# Editing an antibody Fv against chemosensory protein 5

The target is chemosensory protein 5 isoform X1, from Apinae.

Target sequence: LQPNDCKLTFDFSISIDDRPYVQKQLHCILDRGHCDVIGKKIKELLPEVLNNHCNRCTSRQIGIANTLIPFMQQNYPYEWQLILRRYKIMKYY

Starting Fv, numbered sequentially along each chain: VH: QVQLLQGGAGLLKPSETLSLTCAVYGGSVSDYYWSWIRQPPGKGLEWIGEINPREITNYNPSLESRISISVDTSKNQVFLRVRFVTAADTAVYFCSGLYMGLSPEEYREIWGQGTMVTVSS VL: DIVMTQSPLSLPVTPGEPASISCRSSQSRNKLEFPNNLVWYLQKPGQAPHLLIYLASRRASGVPGRFSGSGSGTDFTLKISRVEVEDVGVYYCMQHLVFSATFGQGTKLEIK

The predicted pose of the binder on its target:
């Protein structure tokens, strides 16, 4: 990613109502399973969202993060803790 | 069954560097969150810090300037270094491994038996 | 910084009687952190601590059903429905945040 031209090229729908699909993506994100194209893009986005205030995100990616984070916190709190413990860096808190 | 073997020197002089090891058997160091915890004689537990599978470290703020936690994946070991020790660093030091699986039921911890560290006055 | 306060600090109990230990966090959590990131440990005499309860209310594998955890927000409780002699030791709560963890002071459970 280049600083001034850095936009995550990630722009697709994420189906949060499909629990098997959510679990598949969680396996990818936590390095416990295969990553499809969507999973790889989510993994690329996570450090930016969690550690850089989404400064390099597109408006659509910001909207996705603002939907998914509360959803994960409410519906998948254990898995959210796994994601945070794996990706969050204290000095960017 | 994962087992932990702790090692390192137990008697230090003030200003020396404490170096402790935690060798991991029966599992990969990369699969666990590793913590160091200490307990001064007759006192409670104090969290020192942790290192996660991405090798991100988090330290107790009161100790942060003196602490280093690291892993060596080739030796399957976890390390703790504490610089500039004083008598206040006298404690039993534990390493602890946390496995967090993909479901809440797969939450397991293992603890070493501890290493007594004495810093002379 | 979070301070975890346990009560009581000393708990003499007659075998067969219930016991209850409270743990209170001094601060609100960051909104990005899990609620109920509370862990309970037992340290038996001469041993390392071992896990009893995690995520405030889940029993670790092998922990007897007489142990239960509850609470949310800043107030958490460990209960032993019927104390057995083997339950003696020091009980610690610990709150693990994303960046740090803090132990309570410990509660020494003793048989009268």

Every structure and effect on binding described here is a computed prediction rather than a measurement.

## What do heavy-chain p.Tyr33Leu, p.Asn52Gln and p.Gly101Leu do with light-chain p.Val98Gly?

The mutant ranks far worse than the starting Fv, which remains the working design. No reliable pose emerges. Originally, heavy-chain Tyr33 and Asn52 hold target Arg85, Gly101 makes a backbone hydrogen bond to target Tyr78, and light-chain Val98 touches target Leu84 and Lys88. Any of these edits could be responsible.

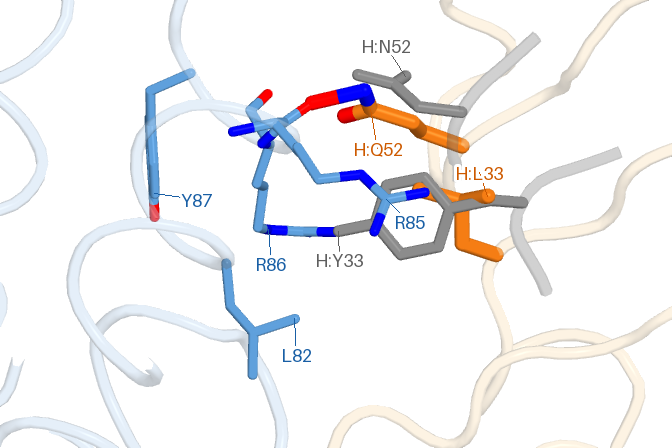
Heavy-chain p.Asn52Gln and p.Tyr33Leu near target Arg85 and Arg86, with old side chains gray, new ones orange and target residues blue. These views use one predicted model apiece and draw its polar contacts as dashes; the description keeps to bonds found in a majority of the models.

## How do light-chain p.Asn30Leu and p.Leu32Ile fare?

The modelled interaction is about as strong as before, so neither is kept. In CDR-L1, position 30 has no stable contact either way, while position 32 loses its backbone hydrogen bond to target Trp80. Light-chain Pro35 now meets target Trp80 and Gln81, perhaps compensating.

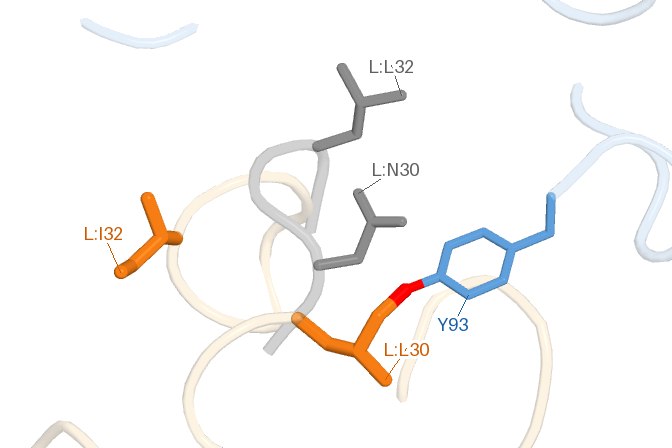
Light-chain p.Leu32Ile and p.Asn30Leu with target Tyr93.

## What follows from heavy-chain p.Met100Trp and p.Pro104Ile with light-chain p.Phe34Leu and p.Phe99Leu?

They are predicted to destabilize the complex severely, and are discarded. The model cannot place the mutant with confidence. Heavy-chain Met100 normally lies against target Tyr78, Leu82 and Arg85, where a rigid tryptophan may not fit, though the other edits also alter packing residues.

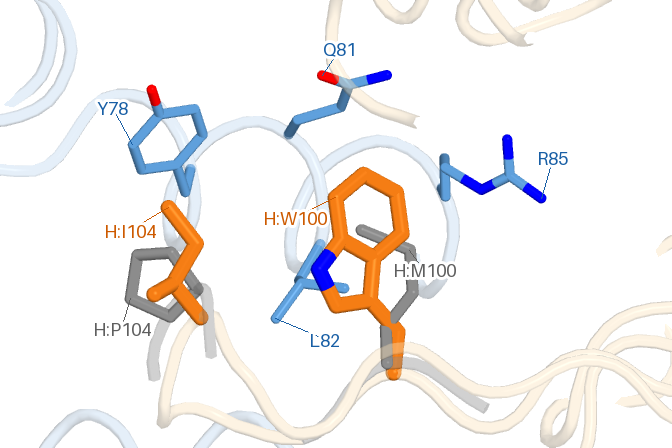
Heavy-chain p.Met100Trp and p.Pro104Ile with target Tyr78, Gln81, Leu82 and Arg85.

## What about heavy-chain p.Ile56Tyr and p.Tyr99Asp with light-chain p.Val98Gln?

The ranking hardly moves, and the working design stands. Heavy-chain Tyr56 adds target Tyr87 to its contact with Ile89, and Asp99 trades packing and hydrogen bonding with target Arg32 for a salt bridge. Light-chain Gln98 loses target Leu84. Gains and losses may cancel.

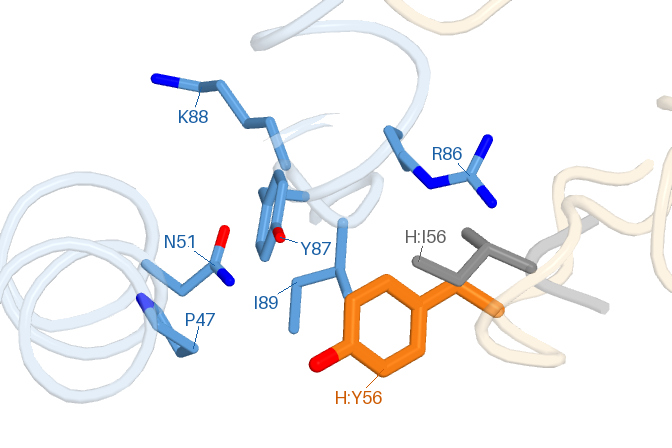
Heavy-chain p.Ile56Tyr near target Tyr87 and Ile89.

## What comes of heavy-chain p.Glu106Ser with light-chain p.Asn30Phe, p.Phe34Glu and p.Phe99Ile?

The modelled interface is about as good as before, and nothing carries forward. Light-chain Glu34 gives up packing against target Pro77, Tyr78 and Gln81, suggesting that phenylalanine is dispensable here. Ile99 preserves the contacts with target Lys88 and Met90. The other edited positions are peripheral.

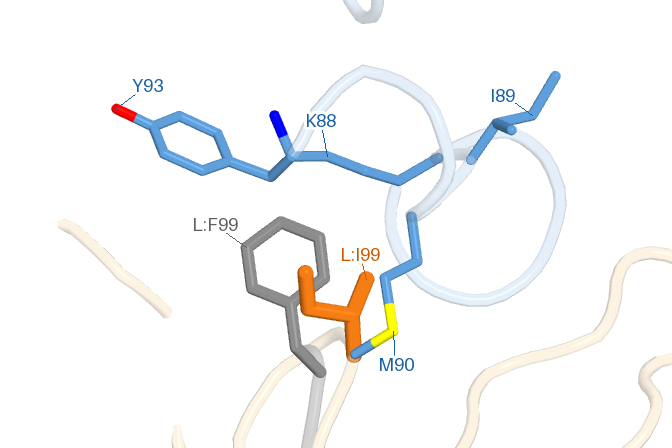
Light-chain p.Phe99Ile beside target Lys88 and Met90.

## How does the model treat light-chain p.Leu32Arg and p.Phe99Pro?

It finds the mutant about equally likely to bind, so both are set aside. Light-chain Arg32 loses the bond to target Trp80, and the smaller Pro99 reaches only target Met90. A new salt bridge between heavy-chain Arg54 and target Asp31 may offset this.

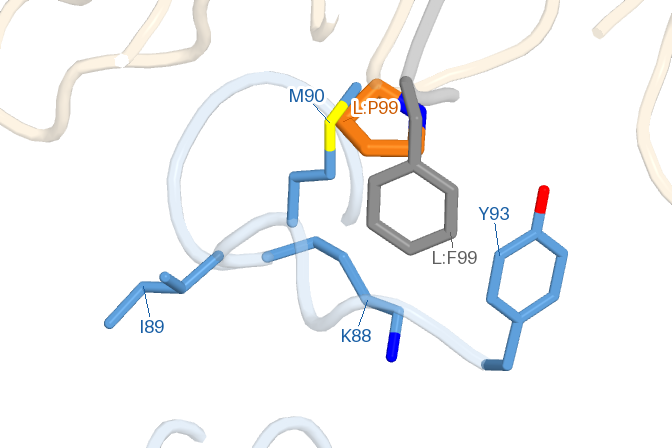
Light-chain p.Phe99Pro near target Lys88 and Met90.

## What does heavy-chain p.Ser103Glu do with light-chain p.Phe34Leu, p.Leu97Gly and p.Val98Ile?

The modelled interface improves, and this mutant becomes the working design. Heavy-chain position 103 goes from grazing target Tyr78 to hydrogen bonding with it through the backbone. Light-chain Leu34 loses the phenylalanine's packing, Ile98 keeps target Leu84 but not Lys88, and position 97 still has no lasting contact. These contacts do not clearly explain the gain.

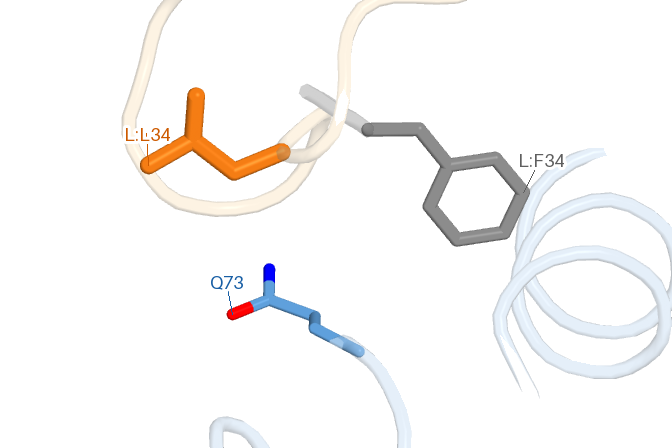
Light-chain p.Phe34Leu with target Gln73.

## What happens with heavy-chain p.Asp31Arg and light-chain p.Glu33Asn, p.Leu34Val and p.His96Asp?

The mutant ranks level with the working design and is not adopted. Light-chain Asp96 replaces a hydrogen bond to target Arg85 with a salt bridge, a natural charge pairing that brings no evident net gain. The other positions touch the target faintly at most.

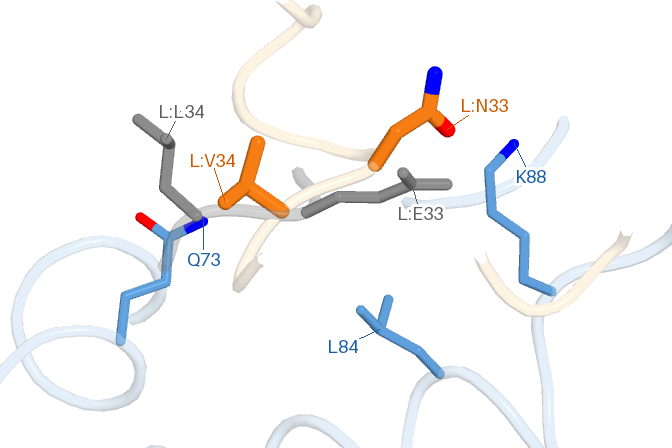
Light-chain p.Leu34Val and p.Glu33Asn with target Gln73, Leu84 and Lys88.

## Where do heavy-chain p.Gly101Arg and light-chain p.Leu32Tyr lead?

By the model, the mutant is far less likely to bind, and it is dropped. It has no dependable pose. A side chain at heavy-chain 101 may crowd the backbone's approach to target Tyr78, or light-chain Tyr32 may fit poorly where leucine met target Leu50, Gln73 and Trp80.

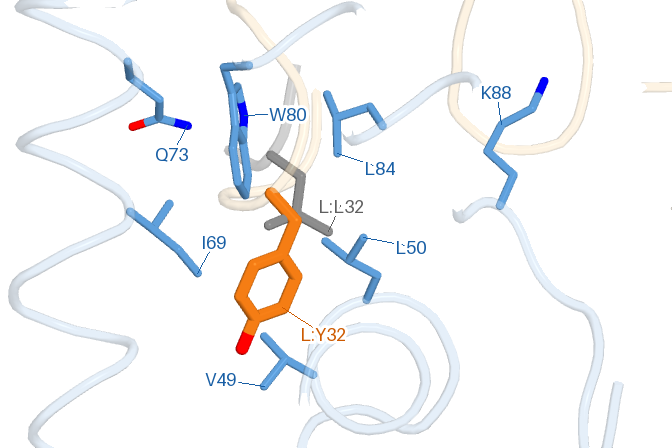
Light-chain p.Leu32Tyr near target Leu50, Gln73 and Trp80.

## How do heavy-chain p.Gly101Ser and p.Leu102Asn fare with light-chain p.Arg58Leu and p.Phe99Gly?

The modelled interface deteriorates sharply, leaving the working design in place. Again the pose is uncertain. Besides altering heavy-chain Gly101, the mutant puts a polar group where Leu102 packed against target His27, Leu30 and Arg32. It also removes the light-chain ring lying along target Lys88 to Lys91.

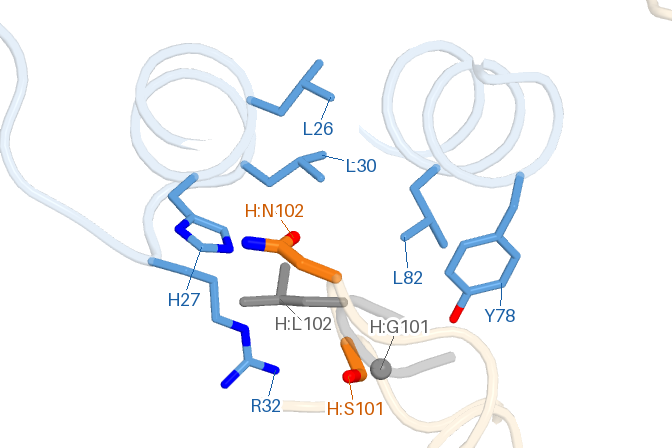
Heavy-chain p.Leu102Asn and p.Gly101Ser near target His27, Leu30, Arg32 and Tyr78.

## What do heavy-chain p.Met100Trp and light-chain p.His96Val do?

The pair ranks much worse and is rejected, with no convincing pose. Both mutants carrying heavy-chain Trp100 fare this way, hinting that the site around target Leu82 prefers flexible methionine. However, light-chain Val96 also lacks the side chain to hydrogen bond with target Arg85.

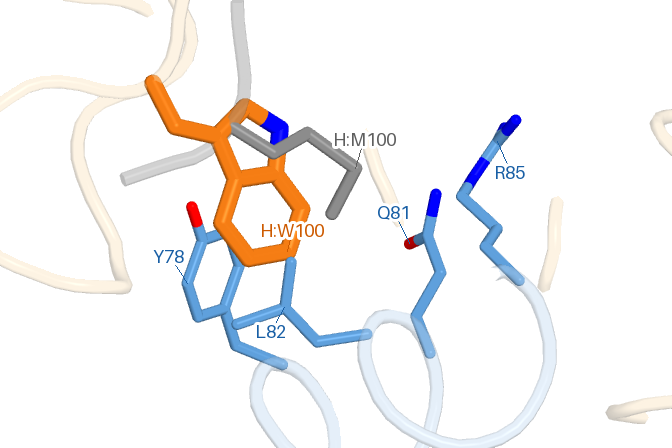
Heavy-chain p.Met100Trp, laid onto the earlier pose, with target Tyr78, Gln81, Leu82 and Arg85.

## What follows from heavy-chain p.Tyr33Asp with light-chain p.Asn30Ser and p.Lys31Pro?

They are predicted to stabilize the complex, and all join the working design. In CDR-H1, Asp33 exchanges packing on target Arg85 for a salt bridge, which heavy-chain Glu50 also forms. Light-chain position 31 loses its backbone bond to target Gln73 and, like Ser30, brushes target Tyr93, while Leu32 bonds to target Gln81. Either charge pairing or a repositioned CDR-L1 could help.

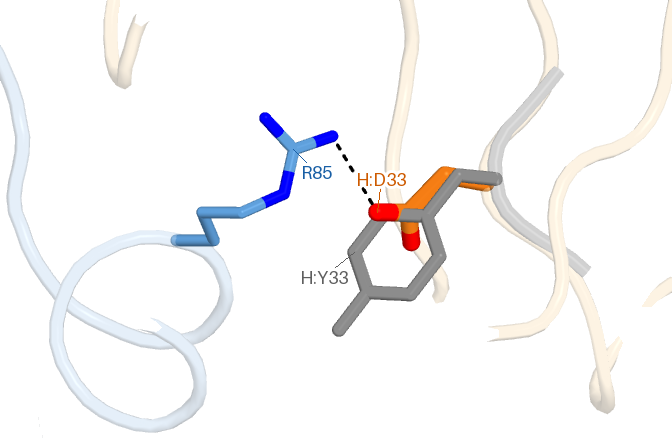
Heavy-chain p.Tyr33Asp with target Arg85.

## What about heavy-chain p.Asp33Glu with light-chain p.Leu34Val and p.Phe99Met?

The modelled interaction gets much weaker, so none is retained. Heavy-chain Glu33 keeps the salt bridge to target Arg85, but the pose shifts. Light-chain Leu34, which now packs against target Pro77, Tyr78 and Gln81, gives way to a valine touching only Trp80. Light-chain Met99 trades target Lys88, Ile89, Met90 and Tyr93 for Lys91. Lost packing is a plausible cause.

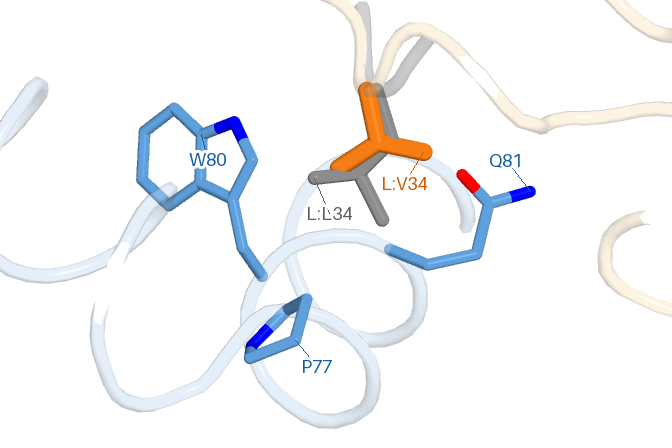
Light-chain p.Leu34Val with target Pro77, Trp80 and Gln81.

## What comes of heavy-chain p.Leu102Val and p.Glu103Gln with light-chain p.Leu34Phe and p.Gly97Ser?

The mutant ranks worse and is passed over. The shorter heavy-chain Val102 touches target Arg32 but loses Leu26 and Leu30. Light-chain Phe34 moves to target Gln73, and Ser97 lacks the backbone bond that glycine now makes to target Arg85. New hydrogen bonds from heavy-chain Gln103 to target Gln23 and Tyr78 apparently do not compensate.

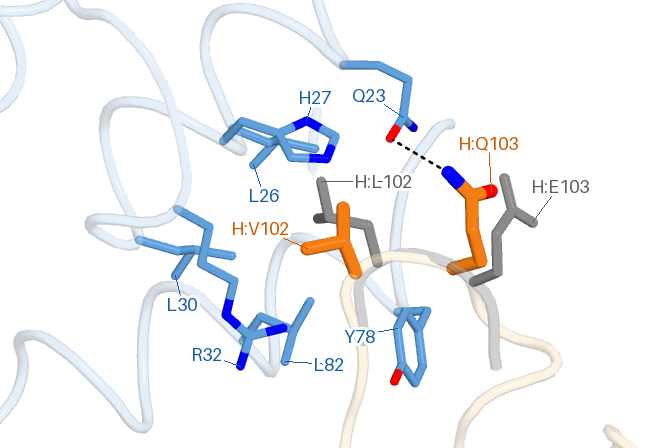
Heavy-chain p.Leu102Val and p.Glu103Gln near target Gln23, Leu26, His27 and Leu30.

## How does the model treat light-chain p.Leu32Phe, p.Leu34Ser, p.Asn36Gly and p.His96Asp?

It predicts that they destabilize the complex, and the working design stays. The pose moves, with light-chain Phe32 leaving target Leu84, Lys88 and Tyr93 for Val49, Leu50 and Ile69. Light-chain Ser34 only skims the target, and position 36 remains out of contact. Light-chain Asp96 pairs with target Arg85, but CDR-H2 loses its hold on target Arg86, which may outweigh the added salt bridges.

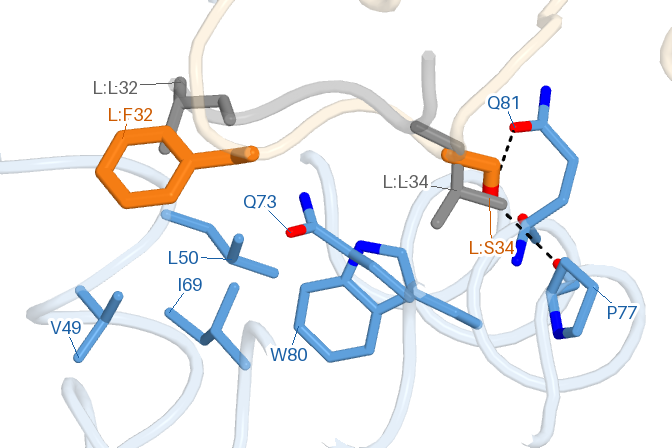
Light-chain p.Leu32Phe and p.Leu34Ser near target Val49, Leu50, Ile69 and Trp80.

## What do heavy-chain p.Asp33Leu and light-chain p.Arg29Ser do?

The modelled interaction gets stronger, and both enter the working design. Neither new residue holds a steady contact, and target Arg85 loses its salt bridges to heavy-chain positions 33 and 50. Instead it packs against heavy-chain Met100 and bonds to the backbone of light-chain His96, while the backbone of light-chain Leu34 bonds to target Gln81. The benefit seems indirect, and those salt bridges appear unnecessary.

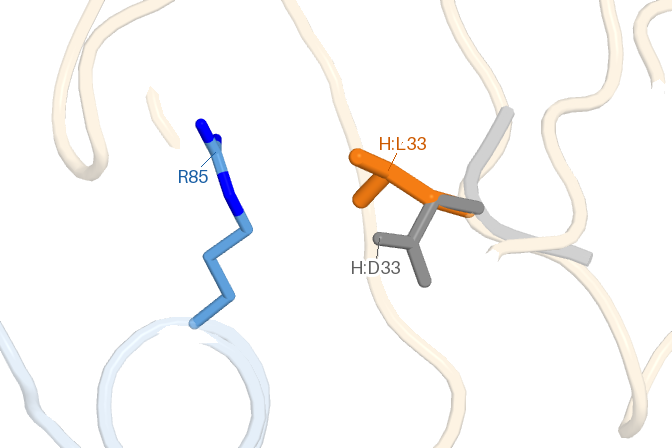
Heavy-chain p.Asp33Leu with target Arg85.

## Where do light-chain p.Leu34Ser, p.Gly97Arg, p.Ile98Val and p.Phe99Tyr lead?

They rank far worse and are not kept. Light-chain Ser34 surrenders leucine's packing, and Arg97 loses the backbone bond to target Arg85, a like charge. Val98 exchanges target Gln81, Leu84 and Arg85 for Lys88, and Tyr99 merely grazes target Met90. Much of the light-chain grip is gone, probably explaining the drop.

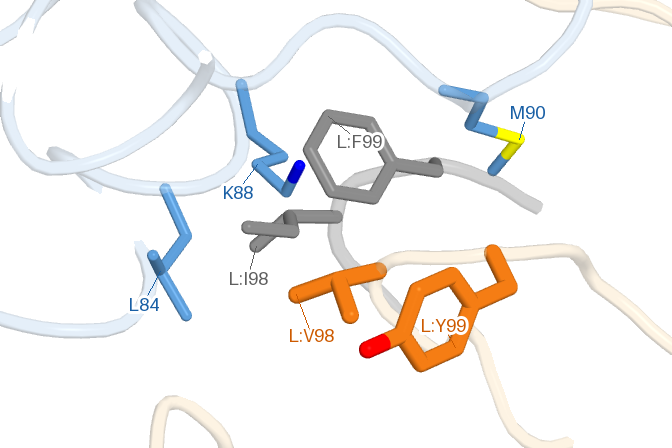
Light-chain p.Phe99Tyr and p.Ile98Val with target Leu84, Lys88 and Met90.

## What happens with heavy-chain p.Tyr99Ile and light-chain p.Glu33Pro and p.Asn37Leu?

The modelled interface deteriorates greatly, so the working design is unchanged. Heavy-chain Ile99 and light-chain Leu37 have nonpolar side chains and lose the hydrogen bonds to target Arg32 and Gln81, respectively. Light-chain Pro33 makes no stable contact, and the pose shifts. The missing polar partners may be the cause.

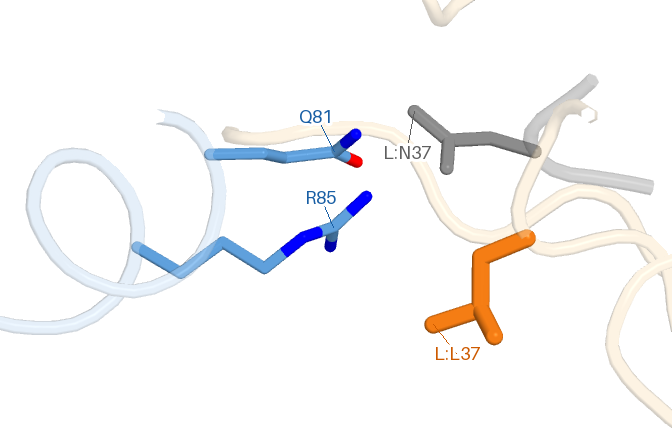
Light-chain p.Asn37Leu with target Gln81 and Arg85.

## Which design ranks highest?

The last working design ranks far better than the start and has a confidently predicted interface. Overall, it carries heavy-chain p.Tyr33Leu and p.Ser103Glu, with light-chain p.Arg29Ser, p.Asn30Ser, p.Lys31Pro, p.Phe34Leu, p.Leu97Gly and p.Val98Ile.

Final sequence: VH: QVQLLQGGAGLLKPSETLSLTCAVYGGSVSDYLWSWIRQPPGKGLEWIGEINPREITNYNPSLESRISISVDTSKNQVFLRVRFVTAADTAVYFCSGLYMGLEPEEYREIWGQGTMVTVSS VL: DIVMTQSPLSLPVTPGEPASISCRSSQSSSPLELPNNLVWYLQKPGQAPHLLIYLASRRASGVPGRFSGSGSGTDFTLKISRVEVEDVGVYYCMQHGIFSATFGQGTKLEIK

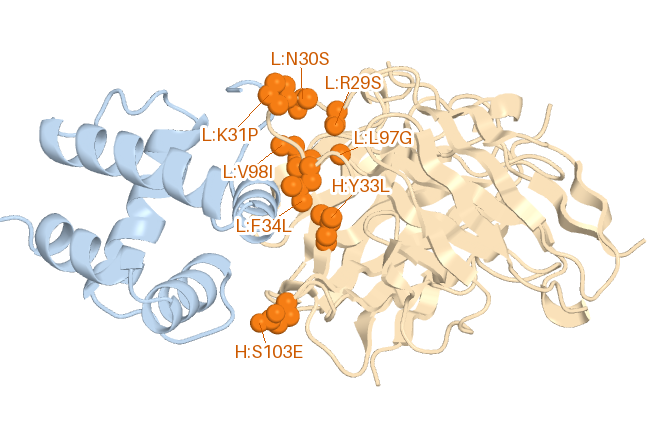
The final complex, with the target pale blue, the binder pale orange and side chains that differ from the start as orange spheres.

## What does this target want from a binder?

The predictions favor close packing and hydrogen bonding along the target helix spanning Pro77 to Tyr87, although no edit is tested alone.

In the heavy chain, they favor flexible Met100 against target Leu82 and Arg85, compact Gly101 and Pro104 beside Tyr78, and hydrophobic Leu102 against Leu26, His27 and Leu30. Position 99 suits a hydrogen-bonding or acidic partner for target Arg32. Heavy-chain Asn52, Pro53, Arg54 and Ile56 cover target Arg85 to Ile89.

In the light chain, they favor aliphatic Leu34 and Ile98 and polar Asn37 around target Gln81, with the backbones of His96 and Gly97 bonding to target Arg85. Light-chain Leu32 and Phe99 supply hydrophobic cover for target Lys88 and Tyr93.

The predictions disfavor mutants with any tested side chain at heavy-chain 101, tryptophan at 100 or a shorter residue at 102, and those that strip away established light-chain packing. Extra salt bridges to target Arg85 bring no consistent predicted advantage.